Biochemist: What is the target, and how does the starting design sit on it?

Structural biologist: It is a MaoC family dehydratase N-terminal domain-containing protein from Sphingomonadales, paired with a 63-residue minibinder.

Biochemist: The target sequence is MSEADRLDSYIGHRFVPVTAMVEAGRLRFFHKAIGETNPALTKPDEQGRLPIPPTYLFCLEMLDAENPFAFTEELGVPIETILHAEQSFTYRHPVKSGDRLDFLARLENVAHKKGGALTFLTQRVDVTNQNGVEVAEIERTLVIRNGA

The starting binder is MKRITIPIIEKSEEELLEKLKKDGTEVAVELYKELKENGFSSEKVKFIIMSFIFEKIAKEKYS

Structural biologist: The binder's first strand pairs with the target strand spanning Ala85 to Tyr91. Its third helix lies across a largely hydrophobic patch including target Phe30, Phe58 and Leu63, while its second helix meets target Phe29 and Ala33. All structures and outcomes here are computed predictions, not measurements.

Biochemist: What about the binder mutations Ile4Asn and Thr5His? Ile4 touches target Pro54 and pairs with Phe89, while Thr5 contacts target Glu86 and hydrogen-bonds to Ser88.

Structural biologist: The predicted effect is strongly negative, with no reliable binding arrangement. Losing two β-branched, strand-favoring residues may undermine the pairing.

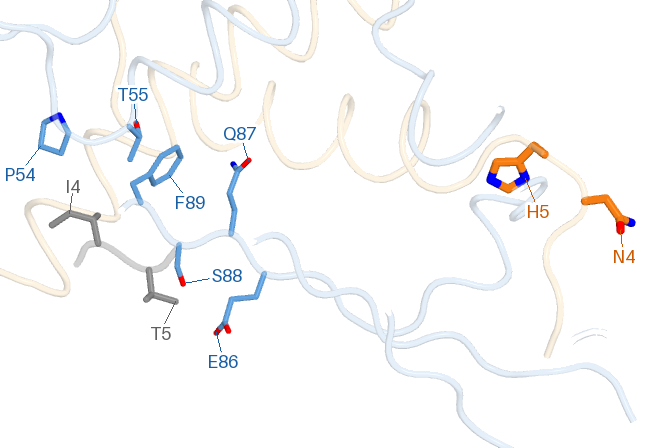
Ile4Asn and Thr5His overlaid on the earlier pose near target Pro54, Ser88 and Phe89, with old side chains gray, new ones orange and target residues blue. Here and below, any dashes link polar atoms that lie close in one sampled model; the text goes by what most predictions agree on, which may be fewer bonds.

Biochemist: And Ile6Val with Lys44Tyr? Ile6 touches target Thr55 and pairs with Gln87; Lys44 hydrogen-bonds to the backbone of target Leu63.

Structural biologist: This candidate is predicted to strengthen binding and becomes the template for further mutations. Val6 keeps the pairing, and Tyr44 rests against target Leu63 and Pro68. An aromatic ring plausibly suits that nonpolar surface, though either mutation could be responsible.

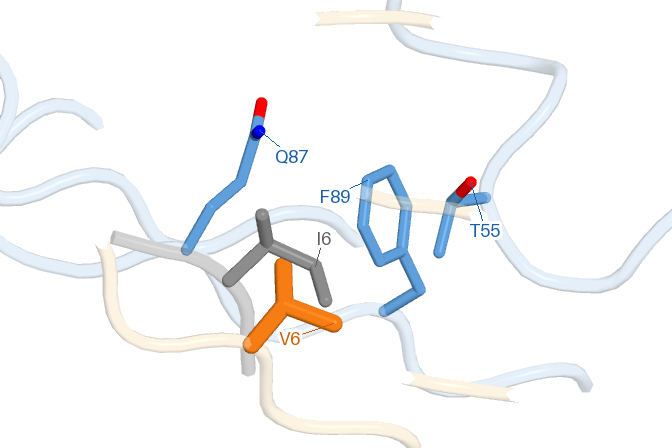
Ile6Val beside target Thr55, Gln87 and Phe89.

Biochemist: How about Ile4Gln with Glu55Gln? Ile4 still meets target Pro54. Glu55 lies against target Phe30, Ile34 and Pro53, hydrogen-bonding to Thr55's side chain and backbone.

Structural biologist: They are expected to hurt badly, leaving no dependable pose. Position 4 may need a hydrophobic side chain, or glutamine may accept those hydrogen bonds less well than a carboxylate.

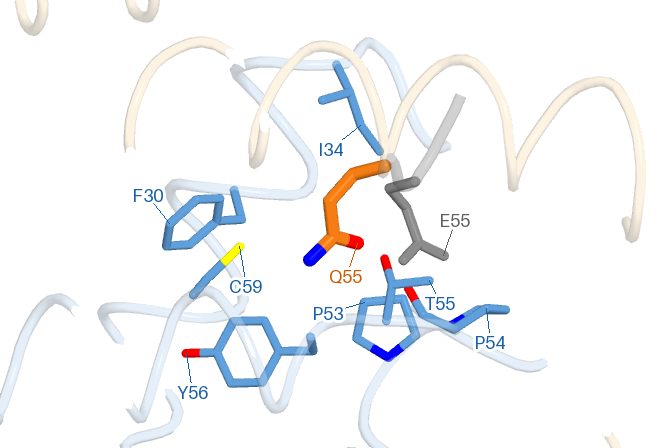
Glu55Gln among target Phe30, Ile34, Pro53 and Thr55.

Biochemist: What do Ile48Tyr and Phe54Met do? Ile48 touches target Leu63, and Phe54 target Thr55 and Phe58.

Structural biologist: The predicted effect is strongly positive, so both enter the template. Tyr48 retains Leu63, and Met54 adds target Phe89 to the earlier contacts. A flexible chain may fit between the target's rings more easily, but the credit cannot be divided.

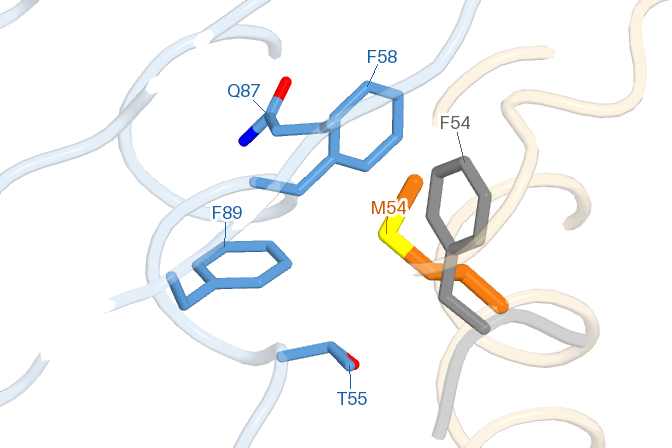
Phe54Met near target Thr55, Phe58 and Phe89.

Biochemist: And Lys2Arg with Tyr44Arg? Lys2 now only grazes the target strand, while Tyr44 leans on target Leu63.

Structural biologist: The pair is predicted to be harmless but no help, so the template stays. Arg2 remains peripheral. Arg44 touches Leu63 and hydrogen-bonds to its backbone, suggesting that a ring is optional here.

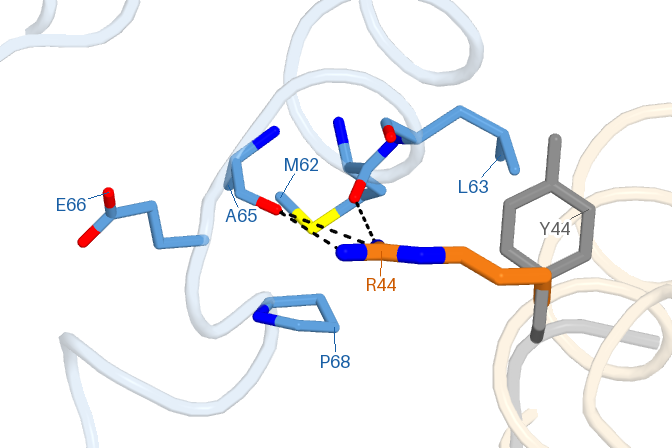
Tyr44Arg near target Met62, Leu63 and Pro68.

Biochemist: What about Ile8Val and Gly24Thr? Ile8 pairs with target Ala85 and touches Phe58, Glu86, Gln87 and Arg140. Gly24 has no consistent contact.

Structural biologist: These are expected to help, and both carry forward. Val8 keeps the pairing and meets target His84 and Glu86; Thr24 just brushes target Ala33 and Ile34. Binder Lys2 and Thr25 gain backbone hydrogen bonds, so the binder may settle better overall.

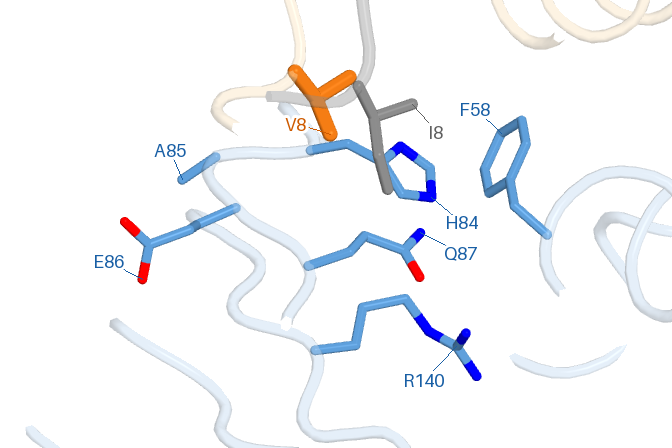
Ile8Val beside target His84, Ala85 and Glu86.

Biochemist: Take Val6Phe with Glu55Gln. Val6 pairs with target Gln87, and Glu55 hydrogen-bonds to target Thr55.

Structural biologist: This is predicted to weaken binding severely, and no convincing pose emerges. Both candidates with Gln55 fare this way, which casts suspicion on it, although the bulky Phe6 could also crowd the interface.

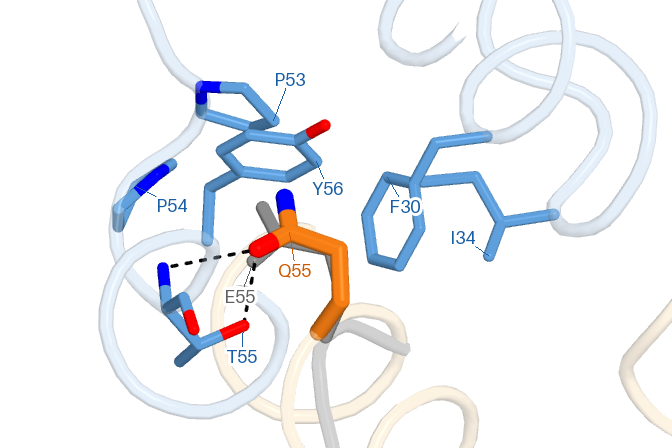
Glu55Gln near target Pro53, Thr55 and Tyr56.

Biochemist: And Leu31Gln with Phe52Val? Leu31 touches target Phe29, while Phe52 covers target Phe30, Ala33 and Ile34.

Structural biologist: The candidate is predicted to be helpful and becomes the template. Gln31 touches Phe29 and Ala33 and adds a hydrogen bond to Phe29's backbone. Val52 keeps Phe30 and Ala33. The added bond or the reduced bulk might explain the gain.

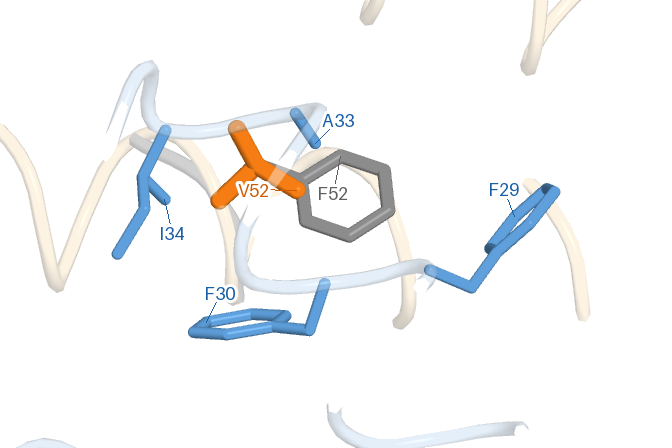
Phe52Val against target Phe30, Ala33 and Ile34.

Biochemist: What happens with Tyr44Glu and Tyr48Ile? Both tyrosines touch target Leu63, and Tyr48 now also reaches Phe29 and Cys59.

Structural biologist: They are predicted to be very harmful, so both tyrosines stay. The replacements keep Leu63, but Ile48 loses the other two contacts. That shorter reach may matter, as may placing an acid beside a hydrophobic patch.

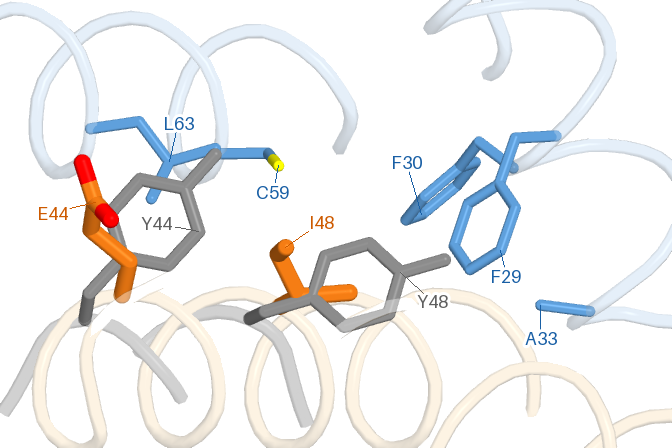
Tyr48Ile and Tyr44Glu near target Phe29, Cys59 and Leu63.

Biochemist: How about Lys2Ala with Glu10Leu? Lys2 hardly contacts the target; Glu10 touches target Leu83 and hydrogen-bonds to His84.

Structural biologist: The predicted effect is neutral, and neither is adopted. Ala2 remains marginal, while Leu10 shifts to target Phe69 and Ile82, perhaps replacing hydrogen bonds with comparable hydrophobic contact.

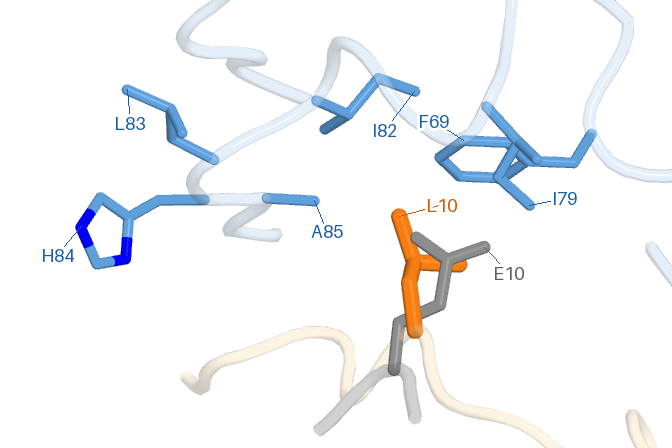
Glu10Leu near target Phe69, Ile82 and His84.

Biochemist: And Lys2Glu with Ala28Val? Lys2 skims the interface edge, and Ala28 sits against target Ala33.

Structural biologist: They are expected to hurt and are dropped. Glu2 stays peripheral and Val28 still touches Ala33, but binder Thr25 loses its hydrogen bond to that residue. Valine may be too large here, though the charge reversal could contribute.

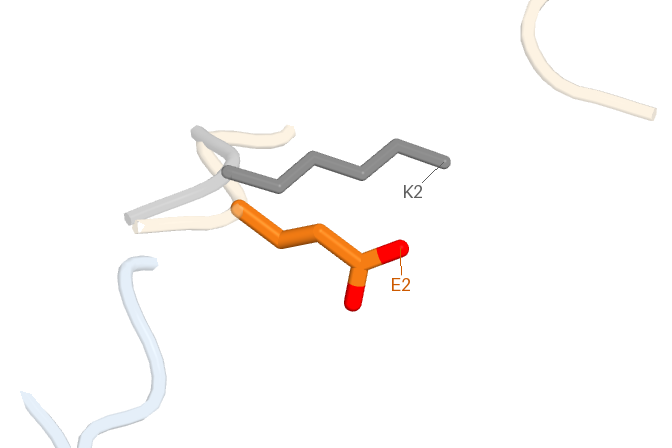
Lys2Glu, with no target residue near enough to draw.

Biochemist: What about Tyr48Phe and Met54Leu? Tyr48 spans target Phe29, Cys59 and Leu63; Met54 spans target Thr55, Phe58 and Phe89.

Structural biologist: This pair is predicted to weaken binding, leaving the template unchanged. Phe48 loses Cys59 and Leu54 loses Phe89, so both replacements may fall a little short.

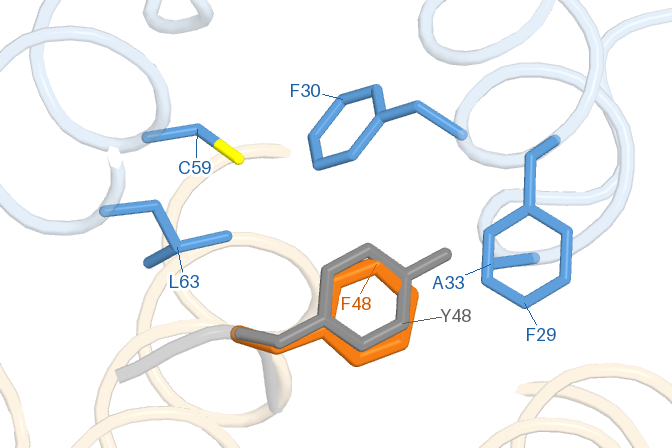
Tyr48Phe near target Phe29, Cys59 and Leu63.

Biochemist: Consider Val6Ala with Met54Phe. Val6 pairs with target Gln87, near Met54's contact with target Phe89.

Structural biologist: The predicted effect is negative, so neither is kept. Ala6 preserves the pairing, and Phe54 holds all of methionine's contacts and adds Gln87. Those contacts don't explain the decline; alanine's weaker strand preference or the ring's rigidity might.

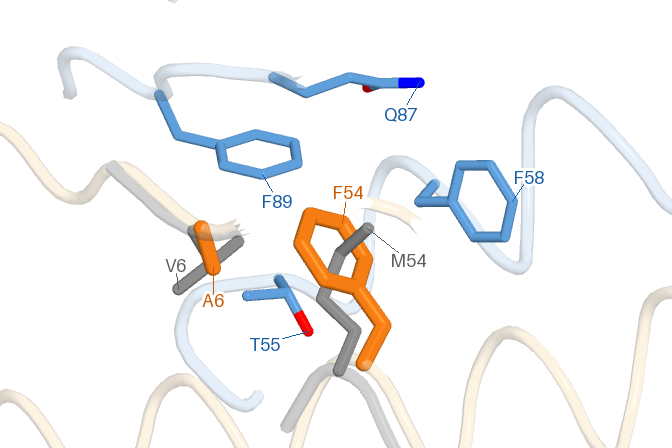
Met54Phe and Val6Ala beside target Phe58, Gln87 and Phe89.

Biochemist: And Ser51Pro with Glu55Arg? Ser51 nestles against target Phe58 and Cys59, one helical turn from Glu55's bonds to target Thr55.

Structural biologist: They are predicted to be highly harmful, with no trustworthy pose. Proline probably distorts the helix, and arginine cannot accept hydrogen bonds as glutamate does. Either could suffice.

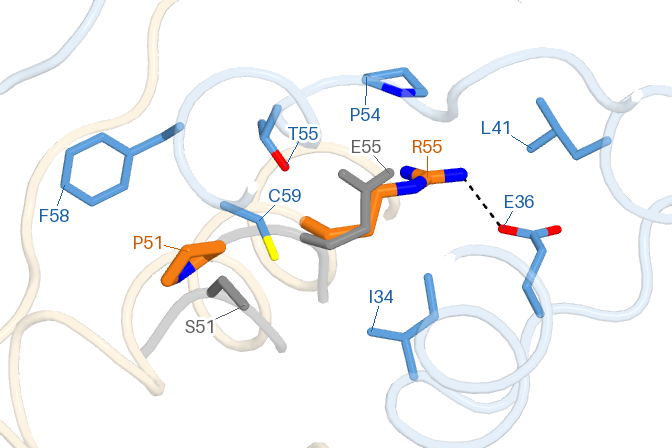
Glu55Arg and Ser51Pro near target Thr55, Phe58 and Cys59.

Biochemist: What do Glu10Trp and Thr25Leu do? Glu10 hydrogen-bonds to target His84, and Thr25 to the backbone of target Ala33.

Structural biologist: They are expected to make little difference, and the template stands. Trp10 reaches target Phe71 and Ile79, while Leu25 only grazes Ala33. New hydrophobic contact may offset the lost bonds.

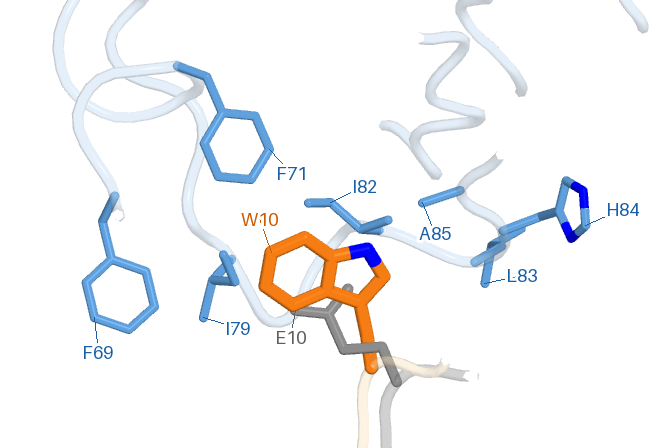
Glu10Trp near target Phe71, Ile79 and His84.

Biochemist: How about Ala28Leu with Met54Val? Ala28 meets target Ala33, and Met54 meets target Thr55, Phe58 and Phe89.

Structural biologist: These are predicted to weaken binding greatly and are set aside. Val54 keeps only Thr55, probably leaving a gap by the rings. Leu28 scarcely touches Ala33 and binder Thr25 loses its bond there, again suggesting limited room.

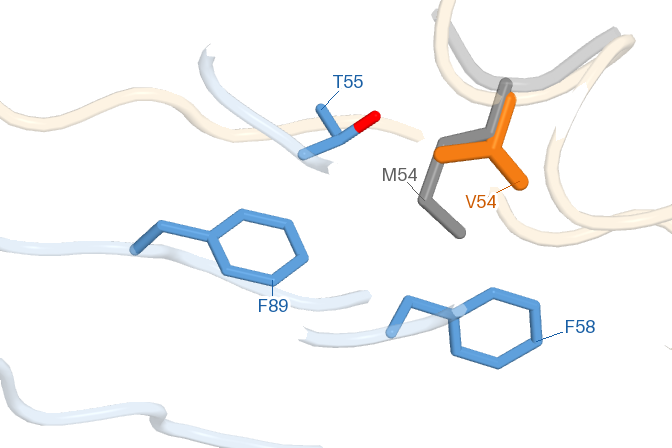
Met54Val beside target Thr55, Phe58 and Phe89.

Biochemist: And Pro7Lys with Glu10Lys? Pro7 lightly brushes target Ala85 and Glu86, while Glu10 holds target His84.

Structural biologist: The candidate is predicted to be harmful and is not adopted. Lys7 touches His84, and Lys10 hydrogen-bonds to the backbones of target Ile79, Glu80 and Leu83. However, binder Val8 loses packing against target Phe58, His84 and Ala85, suggesting that the strand's end shifts unfavorably.

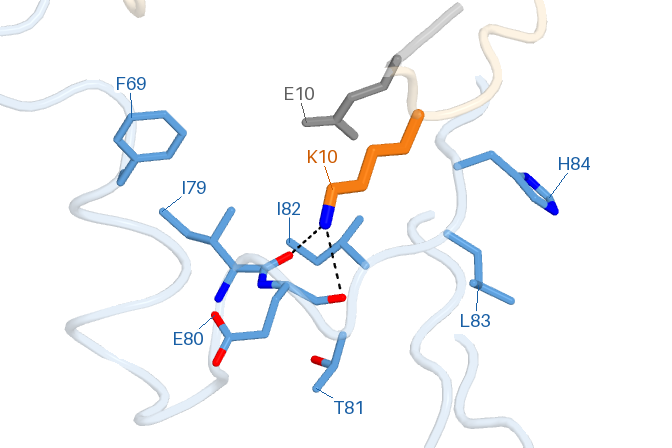
Glu10Lys near target Ile79, Glu80, Leu83 and His84.

Biochemist: Which design comes out best overall?

Structural biologist: The template carrying Ile6Val, Ile8Val, Gly24Thr, Leu31Gln, Lys44Tyr, Ile48Tyr, Phe52Val and Phe54Met. It has a confidently modelled interface and is predicted to bind far better than the start.

Its sequence is MKRITVPVIEKSEEELLEKLKKDTTEVAVEQYKELKENGFSSEYVKFYIMSVIMEKIAKEKYS

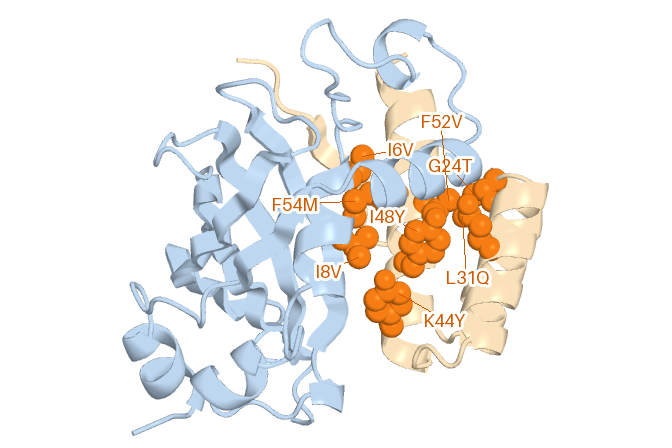
The final complex, with the target pale blue, the binder pale orange and the mutated side chains as orange spheres.

Biochemist: So what does this target want from a binder?

Structural biologist: The predictions favor a strand of β-branched residues, Ile4, Thr5, Val6 and Val8, along target Ala85 to Phe89. On the third helix, they favor Glu55 accepting hydrogen bonds from target Thr55, flexible Met54 reaching Phe58 and Phe89, and long, aromatic Tyr48 spanning Phe29, Cys59 and Leu63. Binder Phe47 adds hydrophobic cover, while small Ala28, Ser51 and Val52 suit close approaches and Gln31 supplies a hydrogen bond.

Binder positions 2, 10 and 44 tolerate some variety. Because the mutations come in pairs, individual roles remain inferences, but the predictions disfavor polar residues at 4, extra bulk at 28, acid at 44, shorter side chains at 48 and 54, proline within the helix, and replacing Glu55.